# Designing a minibinder against HypA

The target was the hydrogenase maturation factor HypA from Bacteroidota, a member of a family that helps deliver nickel to hydrogenases. The binding site combined an exposed strand near its C-terminus, the neighbouring N-terminal helix and nearby loops.

Target sequence: MHELSIAISIVDTAIKQATLASATRVSEVELDIGTHSGIEYESLEFALGVAAKDTMLEETLFRINRVEPVAECPACEHLYTPEGMFSYCPKCKEQGIRLIQGTELQIKSLLVEQNE

Starting 75-residue binder: QEVRARLGDLTIVITITLERVDEDGRRRARIIFPYRVYDENGNEIRNLDGQTSLELQRFALRALAAAAERARRRQ

Predicted complex (target, then binder):
């Protein structure tokens, strides 16, 4: 949806952190991205390549970890994999859903090359 | 190193670890910076939307950079 602006934010953050670590190049960026984050993976991958061009992230490998959703039933606290946002708890059949993972969008790690 | 940053009612805790991964004569390091977000009662918030999550991570990393700069100046 706004994958280019998100890609720019990721690249900017990676550059700043790599610079603070006195790196000259970033060879890998690891991302945790939930399947319910609202991100289209292929669009983000393309946008990341565009944003990284002519930076210390050029030719960086972007490793995207897809984080599967886990819901907790608000009534019985059973953990389950939801089907959409309106799933029933498979144990007690109560409506209501509370995701405890699956919406992530974060930089998990950087692999950097350092002088000397 | 652990940094705690506040934004409104939220507390963001970020930890930065640097691990050497020198291989084949190249000096390389992996920077790992997991973060956690807590509400005013200390409960972890795990269901933030992705764009908000990234912005909070960026906020906490800026606070860490400022803390590191202050530490260098005291030397």
């Amino acid at each position: 949806m706004h994958e280019l602006s998100i890609a720019i934010s990721i690249v900017d953050t990676a550059i700043k952190q790599a610079t603070l670590a006195s790196a000259t190049r970033v060879s890998e960026v690891e991302l945790d991205i939930g399947t319910h984050s609202g991100i289209e993976y292929e669009s983000l991958e393309f946008a990341l390549g565009v944003a990284a061009k002519d930076t210390m992230l050029e030719e960086t490998l972007f490793r995207i970890n897809r984080v599967e959703p886990v819901a907790e039933c608000p009534a019985c606290e059973h953990l389950y994999t939801p089907e959409g946002m309106f799933s029933y708890c498979p144990k007690c059949k109560e409506q209501g859903i509370r995701l405890i993972q699956g919406t992530e969008l974060q930089i998990k790690s950087l692999l950097v090359e350092q002088n000397e | 190193q652990e940094v705690r940053a506040r934004l409104g009612d939220l507390t963001i805790v970020i930890t930065i670890t640097l691990e050497r991964v020198d291989e084949d004569g190249r000096r390389r390091a992996r920077i790992i910076f997991p973060y956690r977000v807590y509400d005013e009662n200390g409960n972890e918030i795990r269901n933030l939307d992705g764009q908000t999550s990234l912005e909070l991570q960026r906020f906490a990393l800026r606070a860490l950079a400022a803390a590191a700069e202050r530490a260098r100046r005291r030397q």

In the starting model, the binder paired a strand with target K108 to Q114 and laid its helix against the target's helix. Each variant was built on the current lead and compared with it. All structures and binding outcomes here came from computation, and none was measured.

## 1. A29M

A29M was predicted to be harmless, with about the same affinity as the starting design. Binder A29 sat in the pairing strand, hydrogen-bonded backbone to backbone with target V112. Methionine preserved that pairing, but its longer side chain found no contact of its own. The starting design remained the current lead.

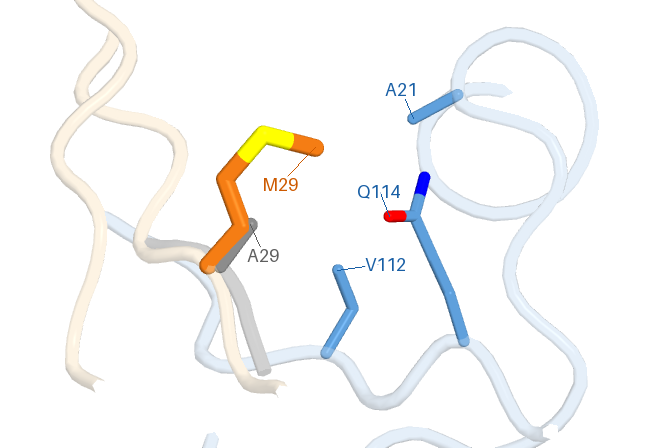
A29M near target V112 and Q114, with the old side chain in gray, the new one in orange and target residues in blue. Here and below, any dashes link polar atoms that lie close in one sampled model; the text counts only contacts that most of the models share.

## 2. R58N

Predicted affinity was higher with R58N, which became the current lead. In the binder helix, R58 had touched target S9, formed a salt bridge with D12 and hydrogen-bonded to T13, but it also lay near the target's positively charged K16. Asparagine kept only the bond to T13. Relief from charge repulsion may have outweighed the lost salt bridge.

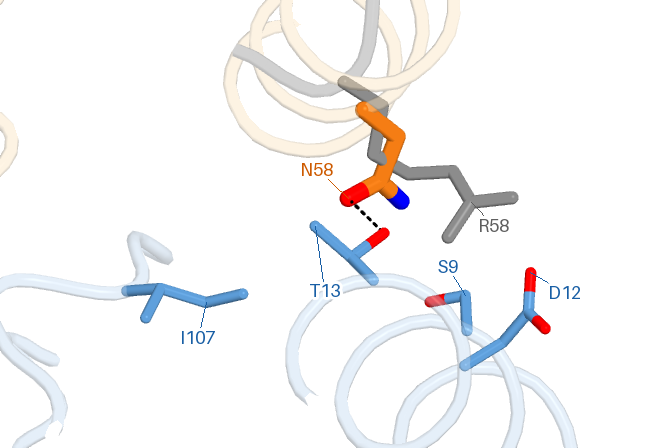
R58N with target S9, D12 and T13.

## 3. L48V, G50M and L61V

Together, L48V, G50M and L61V were predicted to be very harmful, and they were dropped. Binder loop residue 48 and helix residue 50 kept their backbone bonds to target T103, and methionine added contacts with target M1, I6, I39 and L105. Further along the binder helix, V61 touched target T13, K16 and Q17 but lacked leucine's backbone bond to Q17. Binder L54 also lost target I10. This variant could not show which mutation was responsible.

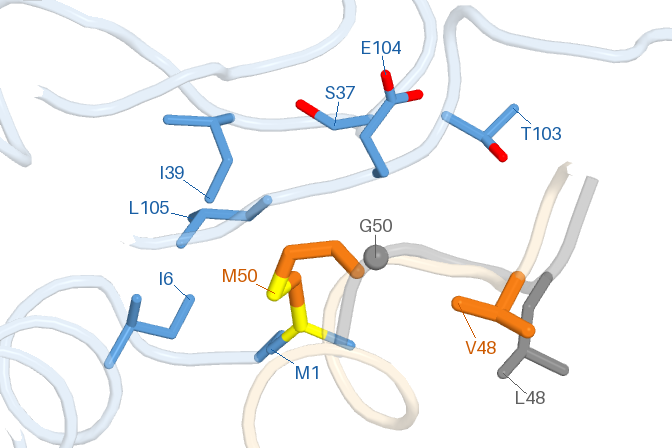
G50M and L48V with target M1, I6, I39, T103 and L105.

## 4. A29S

A29S lowered predicted affinity and was not kept. Serine retained the strand pairing with target V112 and added a hydrogen bond to target Q114. The contacts did not explain the decline, although in general a new hydrogen bond need not repay the cost of removing water from polar groups.

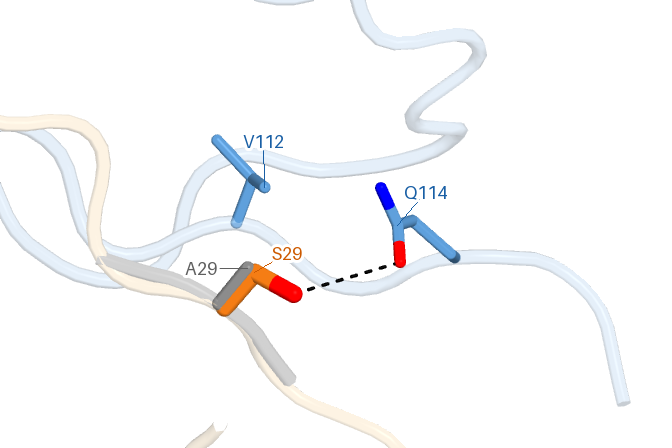
A29S with target V112 and Q114.

## 5. L54F

The L54F mutation was predicted to be helpful and was carried into the current lead. Leucine in the binder helix had rested against target I10 and L105. Phenylalanine kept both and also reached target I6 and S9, so the larger ring probably covered this mostly hydrophobic patch more fully. Binder Q51 also gained a hydrogen bond to the backbone of target S37.

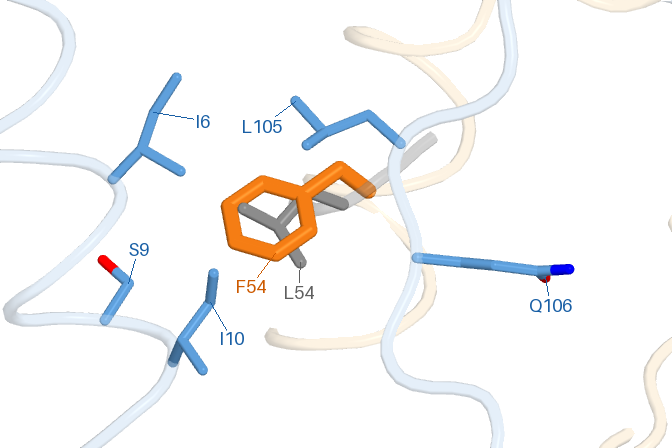
L54F among target I6, S9, I10 and L105.

## 6. I16V

Predicted affinity was essentially unchanged by I16V, and the current lead stood. Both isoleucine and valine at this binder loop position only grazed target Q17, so a shorter side chain had little to lose. The backbone bond between binder F33 and target K108 disappeared without evident cost.

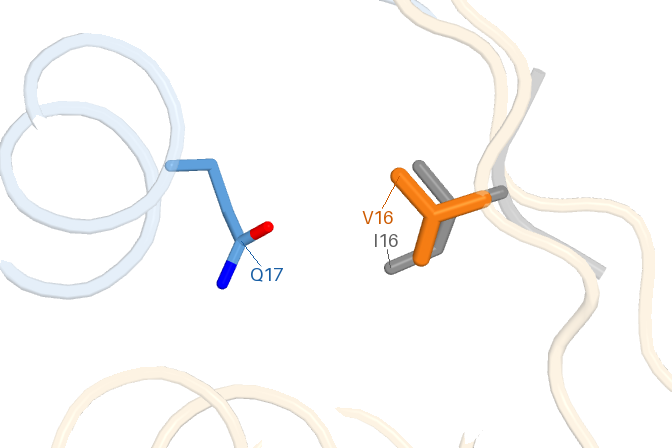
I16V beside target Q17.

## 7. Y35H

Y35H was predicted to be harmless but offered no gain, so it was not adopted. Tyrosine, on another binder strand, had both leaned on target Q106 and hydrogen-bonded to it. Histidine kept just the hydrogen bond, suggesting that the larger ring's packing contributed little.

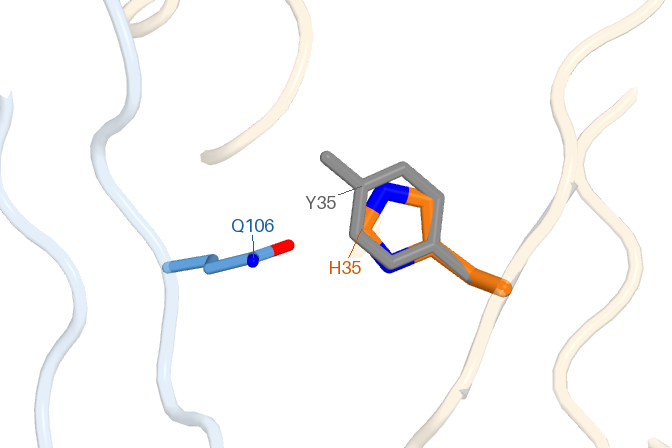
Y35H beside target Q106.

## 8. A29S

Tried again on the current lead, which now carried F54, A29S left predicted affinity about the same and was set aside. Serine again paired with target V112 through its backbone, this time without bonding to target Q114. Elsewhere, binder R62 gained a hydrogen bond to target S9. The same mutation thus fared differently in different backgrounds, and helped in neither.

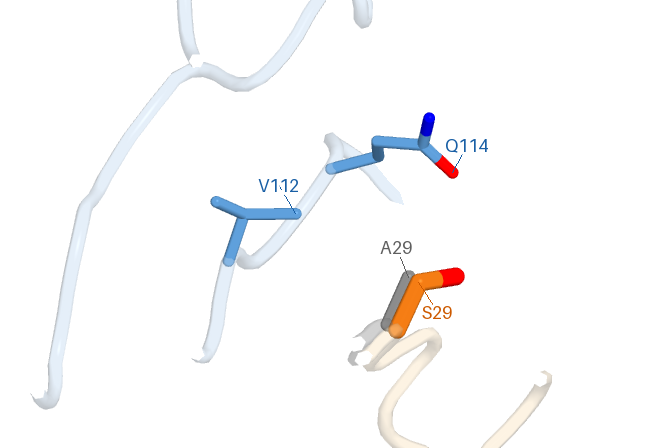
A29S in the F54 background, with target V112 and Q114.

## 9. F33H

F33H was predicted to be harmful, and phenylalanine stayed. From a binder loop just beyond the pairing strand, F33 had contacted target Q17, I107, S109 and L110 and bonded to the backbone of K108. Histidine formed hydrogen bonds with target Q106 and I107, but of the old contacts it kept only I107. A smaller, polar ring was probably a poor fit for this largely hydrophobic spot between the target's strand and helix.

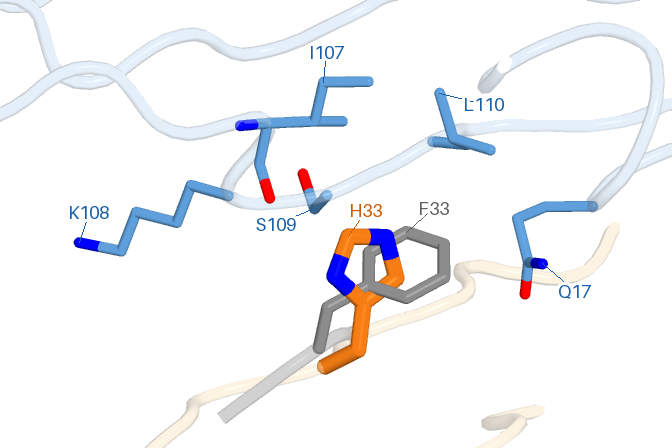
F33H with target Q17, I107, K108, S109 and L110.

## 10. L61V

On its own, L61V gave lower predicted affinity and was rejected. Leucine had spanned target T13 and Q17, with a backbone bond to Q17, whereas valine touched only T13. Binder F33 also lost its bond to target K108. Valine's shorter reach and weaker preference for helices could both have mattered, and may account for part of the loss in variant 3.

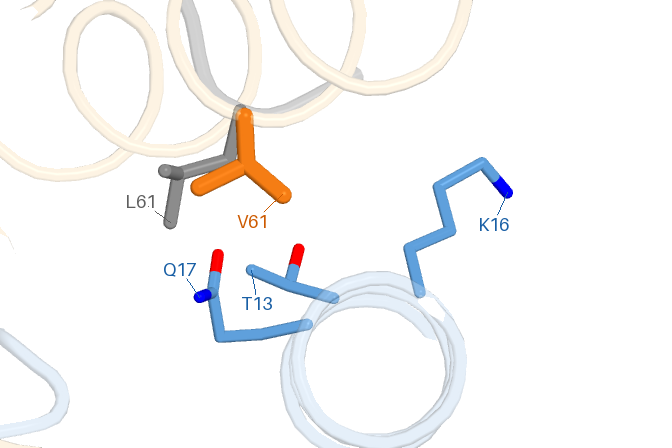
L61V facing target T13, K16 and Q17.

## 11. R30K

R30K made no real difference to predicted affinity, and the current lead was retained. In the binder's pairing strand, arginine had formed a salt bridge with target E28, hydrogen-bonded to S109 and lain across S109 and L111. Lysine merely touched target S109. It also avoided arginine's close approach to target R63, so reduced repulsion may have offset the losses.

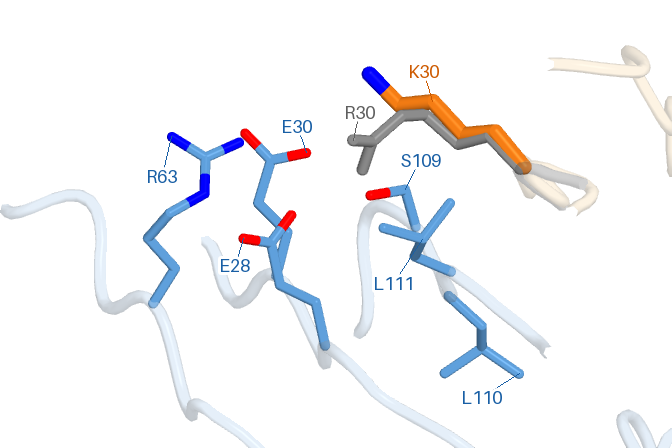
R30K with target E28, R63, S109 and L111.

## 12. I16V, G50K and Q57P

Combining I16V, G50K and Q57P raised predicted affinity, and all three entered the current lead. Binder V16 still only brushed target Q17. In the binder helix, K50 exchanged glycine's backbone bonds to target T103 for contact with target M85. P57 gave up glutamine's packing and hydrogen bond with target I107 and settled against target L105.

The binder also shifted on the target. Its N47 gained hydrogen bonds to target E72 and R98, while its F54 left target I6 and S9. Proline often bends helices and may have encouraged the shift. I16V alone had been neutral, but neither helix mutation was isolated, so the credit belonged to the combination.

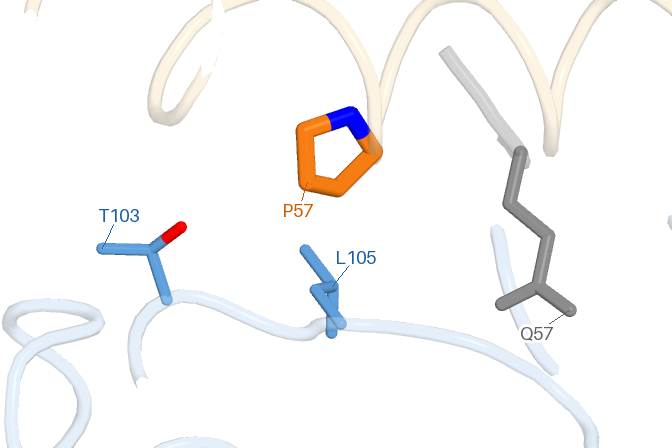
Q57P with target T103 and L105, the old binder laid onto the new pose.

## 13. A65L

Predicted affinity was far lower with A65L, which was discarded. Alanine in the binder helix had sat against target T13, and leucine extended to target D12 and K16 as well. However, binder L61 lost its backbone bond to target T13, F33 its bond to target K108, and R28 its salt bridge with target E113. The added bulk probably disturbed the close fit between the helices.

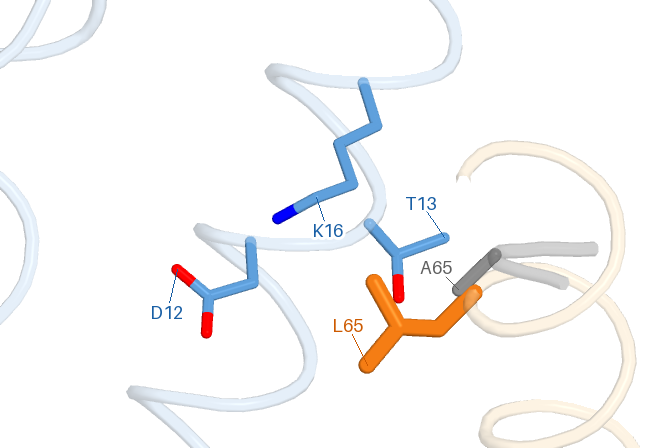
A65L against target D12, T13 and K16.

## 14. A68V

A68V was predicted to be very harmful and was not carried forward. One turn further along the binder helix, alanine had nestled against target K16 and Q17. The variant could not be placed reliably on the target, so its contacts were unknown. A branched side chain may have been too bulky here, or less suited to the helix.

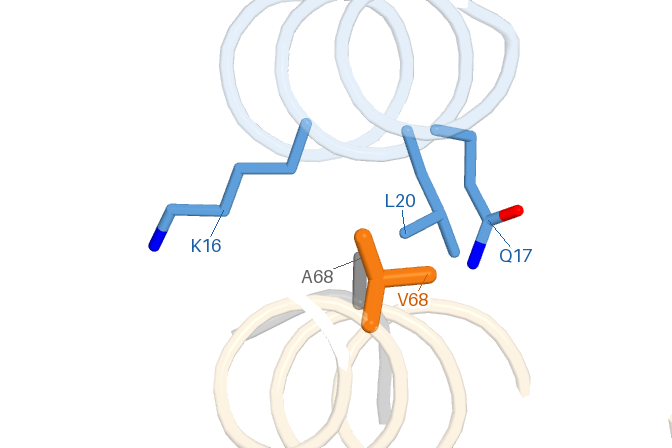
A68V with target K16, Q17 and L20, the variant laid onto the earlier design's pose.

## 15. R72L

With R72L, predicted affinity fell sharply, so arginine was retained. Near the end of the binder helix, R72 had made only glancing contact with target L20. The leucine variant yielded no trustworthy binding arrangement, and that slight original contact did not explain so large a loss.

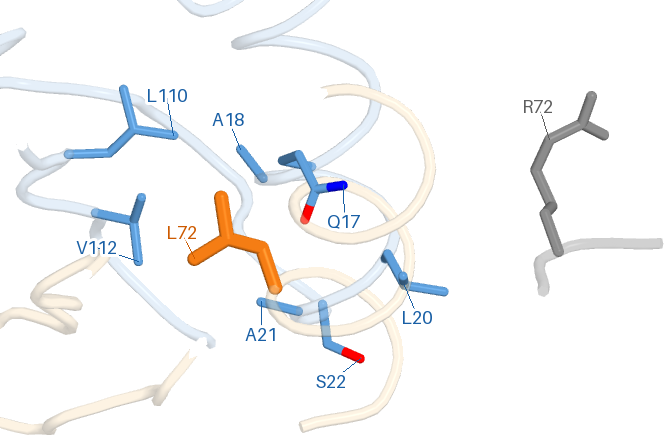
R72L near target L20 and A21, the variant laid onto the earlier design's pose.

## 16. L18E

L18E was predicted to be harmless, with no gain to displace the current lead. Leucine on a binder strand had lain at the fringe of the interface, scarcely meeting target A21 and Q114. Glutamate added a hydrogen bond to target Q114, which was perhaps too peripheral to matter.

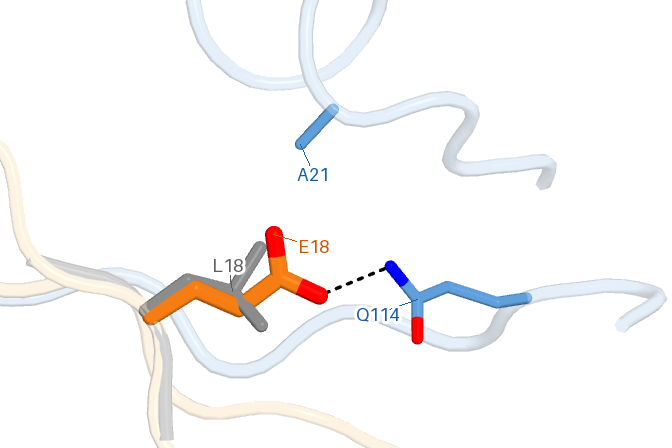
L18E with target A21 and Q114.

## The final design

Variant 12 was the best overall, carrying I16V, G50K, L54F, Q57P and R58N. Its predicted affinity was far higher than the starting design's, and its interface was modelled with confidence.

Final sequence: QEVRARLGDLTIVITVTLERVDEDGRRRARIIFPYRVYDENGNEIRNLDKQTSFELPNFALRALAAAAERARRRQ

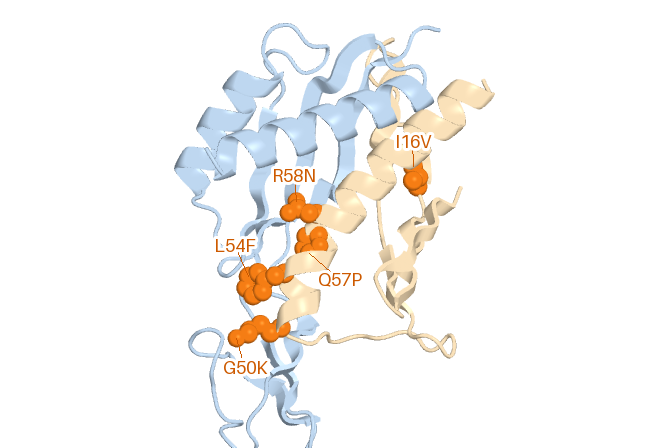
The final complex, with the target in pale blue, the binder in pale orange and side chains changed from the start as orange spheres.

## What the predictions favored

The predictions favored a binder that paired with the target's exposed strand while fitting closely against its helix. Binder R27, A29, I31 and F33 supplied backbone bonds to target Q114, V112, L110 and K108. Phenylalanine suited position 33, covering target I107 and L110 better than histidine did.

In the binder helix, the models preferred phenylalanine at 54, neutral asparagine over arginine at 58, and leucine over valine at 61. The combination containing K50 and P57 was favored in a shifted pose, where binder N47 bonded to target E72 and R98, and F54 rested on target M85 and T103. Small alanines suited binder positions 65 and 68, opposite target T13, K16 and Q17.

Binder positions 16, 18, 30 and 35 tolerated the substitutions tried, while 29 gained nothing from methionine or serine. The predictions argued against added bulk where the helices met, against a polar ring at 33 and, for unclear reasons, against leucine in place of R72. Extra contacts alone were no guarantee of higher predicted affinity.